Engineer: A helical serine, hydrogen-bonded to CDR-H3, marks this site on 4a-hydroxytetrahydrobiopterin dehydratase from Flavobacteriales. The binder is an antibody Fv.

Target: MQKDWKNENGKLIKLFKFKDFKEAIKFINAVGEISESLNHHPKIINVYNSVEIQLWTHDQNAITDLDYNLAEEIDQLN

Starting design: VH: QVQLVQSGAEVKKPGASVKVSCKASGYGSTKGYINWVRQAPGQGLEWMGEINLENGDTYYDEKFQGRVTMTRDTSISTAYMELSRLRSDDTAVYYCARRLSKITRKLLYWGQGTTVTVSS VL: DIQMTQSPSFLSASVGDRVTITCRASQSISDKLAWYQQKPEKAPKRLIYKASSYSSGVPSRFSGSGSGTEFTLTISSLQPEDFATYYCQQAKSLPLTFGQGTKLEIK

Co-folded model of the target and the binder:
Amino acid sequence: MQKDWKNENGKLIKLFKFKDFKEAIKFINAVGEISESLNHHPKIINVYNSVEIQLWTHDQNAITDLDYNLAEEIDQLN
Amino acid sequence: QVQLVQSGAEVKKPGASVKVSCKASGYGSTKGYINWVRQAPGQGLEWMGEINLENGDTYYDEKFQGRVTMTRDTSISTAYMELSRLRSDDTAVYYCARRLSKITRKLLYWGQGTTVTVSS
Amino acid sequence: DIQMTQSPSFLSASVGDRVTITCRASQSISDKLAWYQQKPEKAPKRLIYKASSYSSGVPSRFSGSGSGTEFTLTISSLQPEDFATYYCQQAKSLPLTFGQGTKLEIK
């Protein structure tokens, strides 16, 4: 997990930017695939070429190793 | 938390086979890929191959083709690696390791290792 | 297949030293490189992914750099707990391949 991920209010948050909407959607689909493999799902906010990912563990209302591991895997998608 | 738990140490004679298990626990344990990596005493890491836990597809390193078989049992989230016609130079610690998708190829979680000793 | 070559194979250094380990790929792997630390009798532990990104819990004295075919792992101020063997791994394509390892001893 890297300095580009902000730890804010009990969540890991990172903004990703893409060339256009088509590339943003491809990224979202790849995030979905990894999230299903870990059975751990982010909040995803997309506007045009921008995708914000927010990670936390809901039943613990905190950041856990699952969130750090998912962040690491998401970073590798680009 | 995701964990990979491997079966216990094995002592085998040359010519025998060994089957090592790797049970995935925690969220998402039936998806992703289990990779097998071995390490002979004092040596580096050697990738053997992998199995897709969801559909059972395998990819073996050429070095092990014909001797290695990787399987899984989805009902208990367990992968298996069987190595046949064992030789003394197959003495190693065998690790299972997991990657989550076809896109990311880093080995995220590692099992504790299973020592296999092949001696007469 | 993509071959990974590490240097040096063995390194002896003092606490506080700056240490650099190099990994070269036989063809471009972009930034698809991971670094692992392995202590005796233990499974490898993730350190660096995507050439320069830290895994969770990795001390800031570890840094990675490089892209294409040449990569480095640097420990800026060596600590006694850094005694281990370090491996690079290309994450671009199957078969996955590792460097041969660098055994780091503290003197």

Analyst: All structures and effects here come from computation, not experiment. H: and L: mark the binder's heavy and light chains, target residues have no prefix, and numbering is sequential along each chain. Each step is compared with the template, the best design so far.

Engineer: L:Y54 in CDR-L2 makes a backbone-to-backbone hydrogen bond with M1. Hypothetically, would L:Y54L make binding worse or better?

Analyst: Better, by prediction, so it enters the template. Leucine keeps the same bond, which needs no particular side chain. The contacts don't explain the gain.

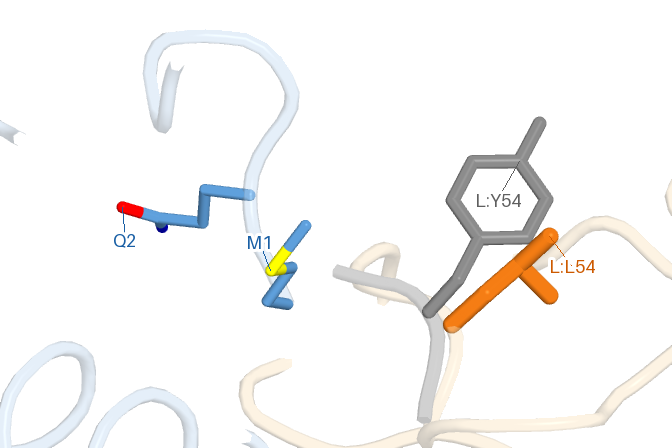
L:Y54L near M1 and Q2, with the old side chain gray, the new one orange and target residues blue. Dashes in these pictures mark polar contacts in a single prediction; some don't hold up in repeat predictions, and the text doesn't count them.

Engineer: H:L108 in CDR-H3 rests against N69 and E73. Does H:L108I lose or gain affinity?

Analyst: Neither is predicted, and the template stays. Isoleucine touches the same residues, though L:S55 loses its hydrogen bond to E72. Either hydrophobic isomer seems to fit.

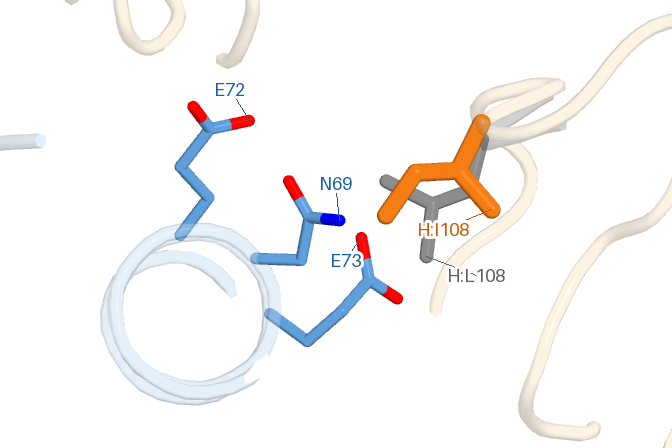
H:L108I beside N69, E72 and E73.

Engineer: In the same loop, H:T104 hydrogen-bonds to E73 and touches Q76 and L77. Classify H:T104A as affinity-enhancing, affinity-reducing or neutral.

Analyst: Neutral in the model, so threonine stays. Alanine keeps only the Q76 contact, and H:S101 leaves E33. The hydroxyl's bond to E73 appears dispensable.

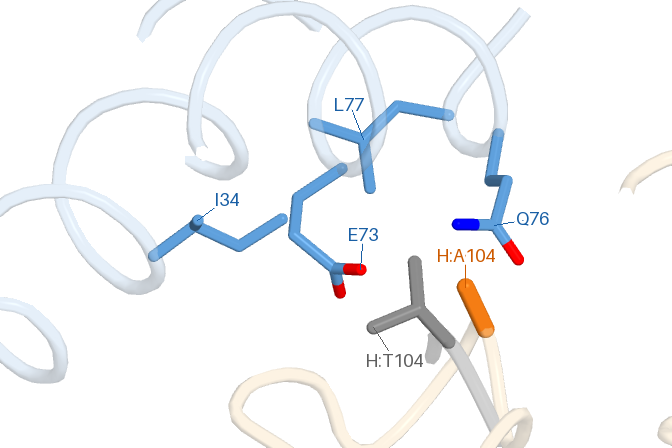
H:T104A with I34, E73, Q76 and L77.

Engineer: Evaluate H:T104F, replacing that same threonine beside E73, Q76 and L77: better binder, worse or equivalent?

Analyst: A far worse predicted binder, with no reliable placement on the target. A phenyl ring is probably too large this close to the helix.

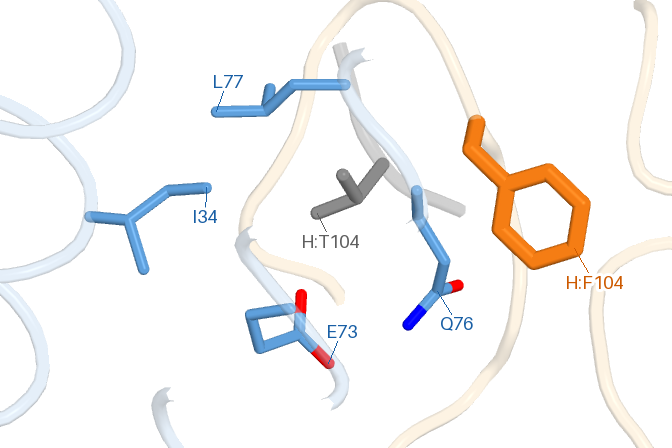
H:T104F with I34, E73, Q76 and L77.

Engineer: Framework residue L:Y49 lies against M1, E72, D75 and Q76, and hydrogen-bonds to D75 and the backbones of M1 and Q2. L:L54 has its backbone bond to M1. Does L:Y49I/L:L54W weaken or strengthen binding?

Analyst: It weakens predicted binding, and the pose shifts. Isoleucine makes no lasting contact, while tryptophan meets W5, L12 and Y68 and bonds through its backbone to N7. L:I48 and L:K50 reach Y68 and H:Q1 reaches L66, but H:K31 loses E36 and S37, including its salt bridge to E36. The new contacts apparently don't repay the losses, though neither substitution can be blamed alone.

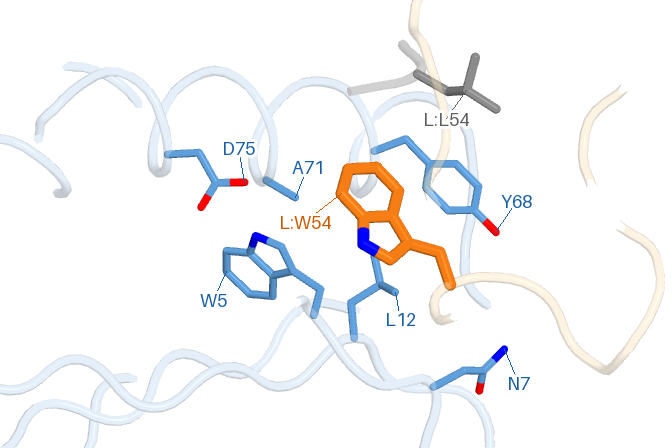
L:L54W near W5, N7, L12 and Y68, with the old binder laid onto the new pose.

Engineer: H:R98 in CDR-H3 hydrogen-bonds to the backbone of that helical serine, S37. Does H:R98H make this a weaker binder?

Analyst: Yes, far weaker by prediction, and no convincing complex forms. Histidine likely lacks the reach to donate a bond to that carbonyl.

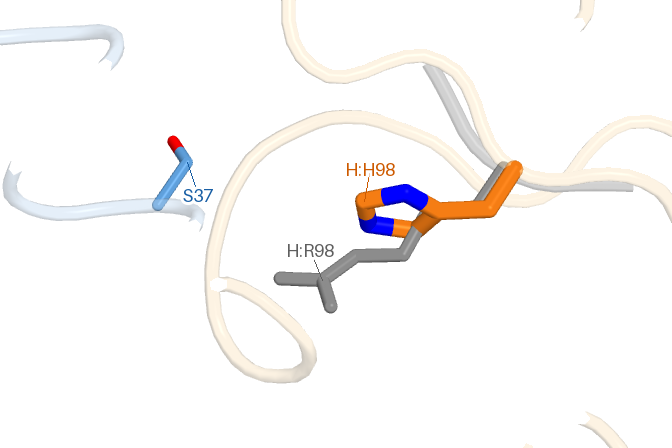
H:R98H near S37, with the variant laid onto the earlier design's pose.

Engineer: Would H:R98D, replacing the same partner of the S37 backbone, make binding worse or better?

Analyst: Worse, as modelled. Aspartate has no stable target contact. H:K106 loses its salt bridges to E72 and E73, and H:S101 leaves E33, although H:K106 gains a bond to Q76 and L:R46 a bridge to E73. Both replacements suggest this position needs a long hydrogen-bond donor.

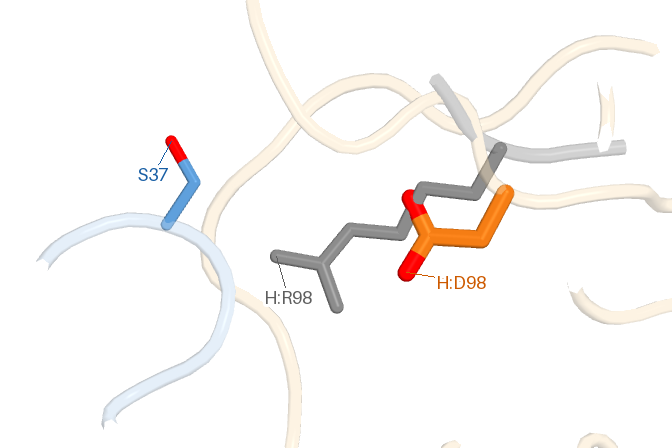
H:R98D near S37.

Engineer: L:K50 in CDR-L2 hydrogen-bonds to the backbones of D75 and N78. Does L:K50Y lose or gain affinity?

Analyst: It loses a great deal of predicted affinity, leaving the pose uncertain. Lysine's flexible, positive tip probably suits the exposed carbonyls at the helix end in a way a rigid, neutral ring cannot.

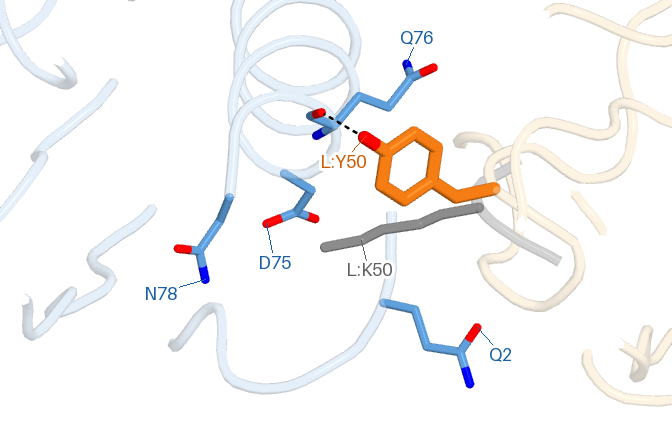
L:K50Y with Q2, D75, Q76 and N78.

Engineer: Back to H:T104, bonded to E73 and touching Q76 and L77. Is H:T104R affinity-enhancing, affinity-reducing or neutral?

Analyst: Strongly affinity-reducing in the prediction, with no dependable pose despite the acidic residues nearby. Since alanine is tolerated and phenylalanine is not, size is the likely limit.

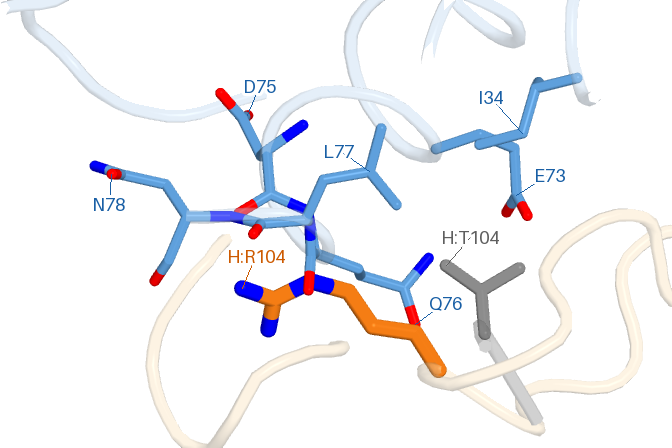
H:T104R near I34, E73, Q76 and L77, with the variant laid onto the earlier design's pose.

Engineer: H:K106 in CDR-H3 forms salt bridges with E72 and E73 and touches Q76. Evaluate H:K106T: better binder, worse or equivalent?

Analyst: A far better predicted binder, and the new template. Threonine gives up the bridges but sits against Q76 and hydrogen-bonds to it. L:R46 gains a salt bridge to E73, and the H:K102 backbone bonds to E33. Meanwhile H:L108 leaves E73, and the bonds from L:R46 to N69 and L:S55 to E72 disappear. Perhaps L:R46 serves the acidic patch well enough alone, and a short polar residue costs less to hold in place than a flexible lysine.

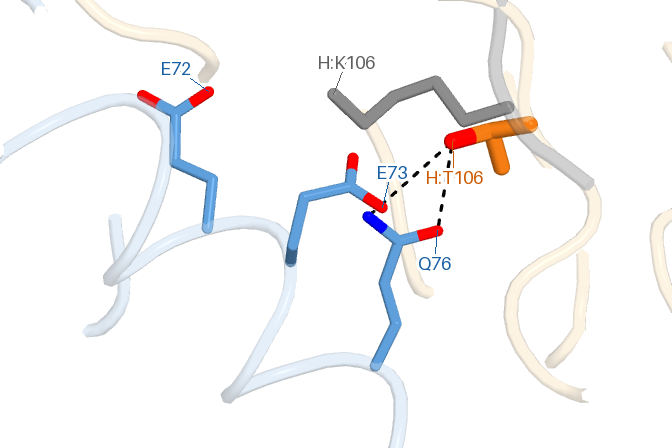
H:K106T beside E72, E73 and Q76.

Engineer: H:G32 in CDR-H1 only grazes S37. H:L100 in CDR-H3 bonds to S37 through its backbone and lies against S37, L38 and E73. Does H:G32T/H:L100Y weaken or strengthen binding?

Analyst: It greatly weakens modelled binding. Both positions keep those contacts, and the H:K31 backbone gains a bond to S37, but H:Y109 loses L38, while H:S101 and H:K102 lose E33. The added bulk may displace neighbouring residues, though the substitutions' effects can't be separated.

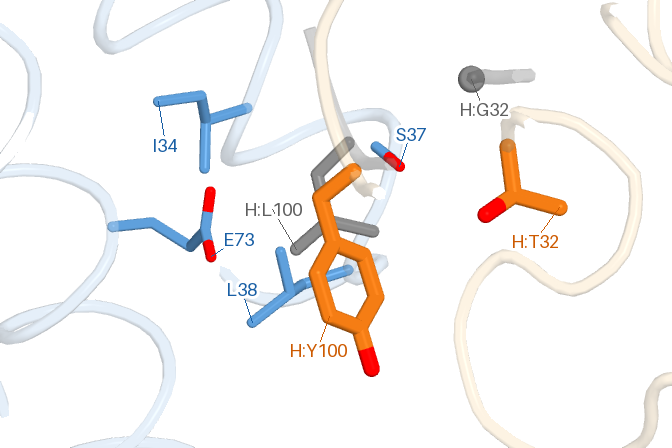
H:G32T/H:L100Y with I34, S37, L38 and E73.

Engineer: L:Y49 still touches M1, E72, D75 and Q76, with hydrogen bonds to D75 and the M1 and Q2 backbones. Does L:Y49K make this a weaker binder?

Analyst: Yes, it is expected to be far weaker, and no trustworthy pose emerges. Lysine's charge might suit the nearby acids, but it apparently can't replace a ring and hydroxyl that span the target's N-terminus and helix.

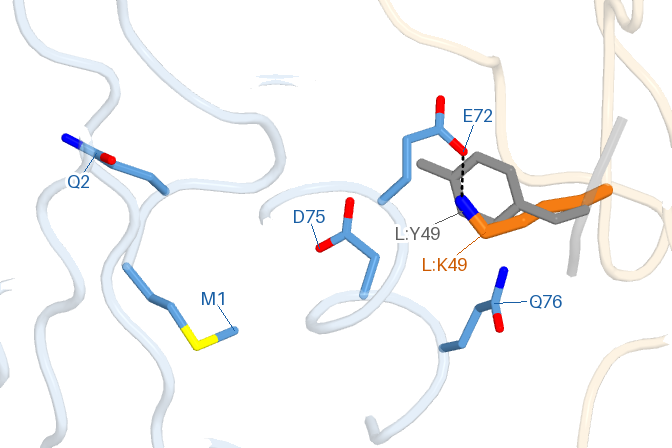
L:Y49K with M1, Q2, E72, D75 and Q76.

Engineer: L:Y49K/L:K50Y replaces both that tyrosine and the lysine bonded to the D75 and N78 backbones. Would binding be worse or better?

Analyst: Far worse by prediction, with no settled placement. The swap keeps a ring and a positive charge in the area, so each probably needs its own position.

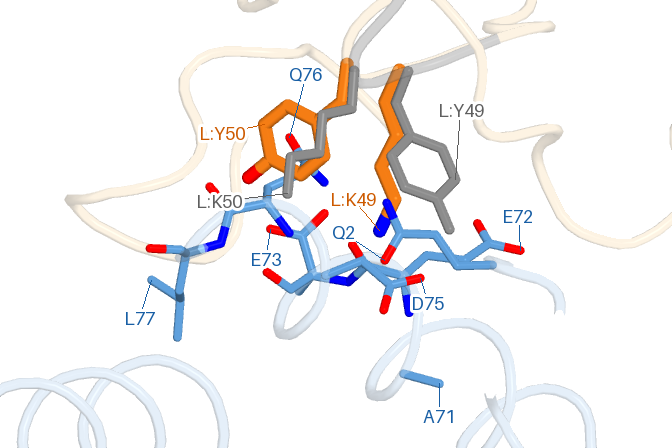
L:Y49K/L:K50Y near Q2, E72, D75 and Q76, with the variant laid onto the earlier design's pose.

Engineer: In CDR-H3, H:I103 rests on L77, and H:T104 bonds to E73 while touching Q76 and L77. Does H:I103L/H:T104P lose or gain affinity?

Analyst: It gains predicted affinity and becomes the template. Leucine just brushes I34 and L77, and proline sits against E73 and Q76 without the hydrogen bond. H:L100 leaves E73, and H:K102 loses its bond to E33. The contacts don't explain the gain. Compact proline may stiffen the loop, but the credit belongs to the pair.

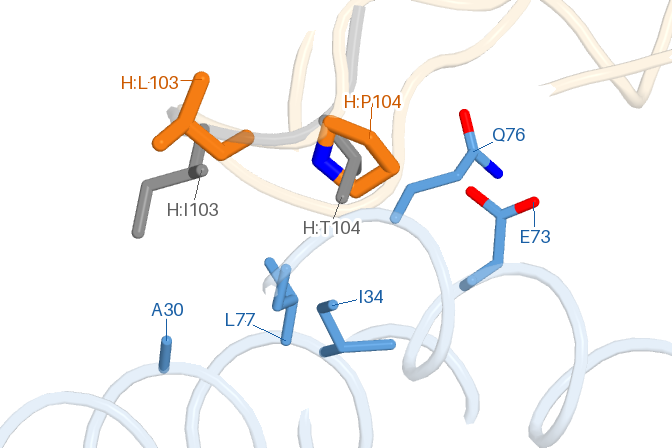
H:I103L/H:T104P with I34, E73, Q76 and L77.

Engineer: H:S101, in the same loop, touches E33 and I34. Classify H:S101R as affinity-enhancing, affinity-reducing or neutral.

Analyst: Strongly affinity-reducing, as computed, with no credible bound arrangement. Arginine could in principle pair with E33, but it probably can't fit where serine meets the helix.

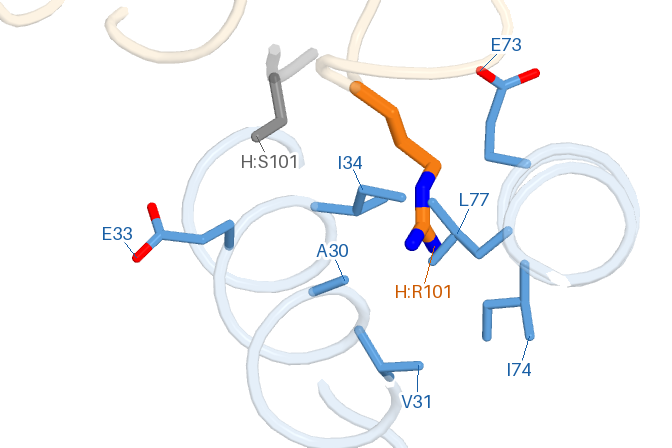
H:S101R near A30, E33, I34 and L77, with the variant laid onto the earlier design's pose.

Engineer: Which design ranks highest overall?

Analyst: The one carrying L:Y54L, H:K106T and H:I103L/H:T104P. It is predicted to bind far better than the start, with a confidently modelled interface.

Final design: VH: QVQLVQSGAEVKKPGASVKVSCKASGYGSTKGYINWVRQAPGQGLEWMGEINLENGDTYYDEKFQGRVTMTRDTSISTAYMELSRLRSDDTAVYYCARRLSKLPRTLLYWGQGTTVTVSS VL: DIQMTQSPSFLSASVGDRVTITCRASQSISDKLAWYQQKPEKAPKRLIYKASSLSSGVPSRFSGSGSGTEFTLTISSLQPEDFATYYCQQAKSLPLTFGQGTKLEIK

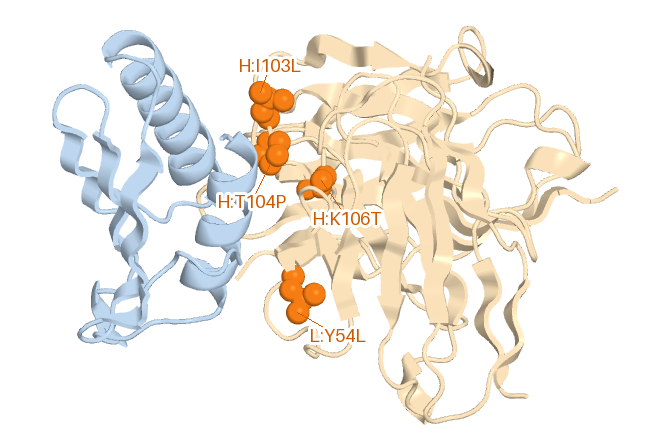
The final complex, with the target pale blue, the binder pale orange and side chains that differ from the start as orange spheres.

Engineer: What does this target want from a binder?

Analyst: Around S37, the predictions favor a long donor, H:R98, for the target's backbone, and a small residue, H:S101, against E33 and I34. H:L100 covers I34, S37 and L38, while H:Y109 touches L38 and bonds to N69.

Along the acidic helix, they favor short, polar H:T106 at Q76, with L:R46 supplying the salt bridges to E72 and E73. They prefer a compact residue at H:104, best as proline paired with H:L103, and accept leucine or isoleucine at H:108. Where the target's termini meet, they favor the ring and hydroxyl of L:Y49, the amine of L:K50 for backbone carbonyls, and leucine over tyrosine at L:54.

They argue against bulk at H:101 or H:104, enlarging H:G32 and H:L100 together, shortening H:R98, and replacing or swapping L:Y49 and L:K50. A nearby acid alone is a poor reason to add positive charge.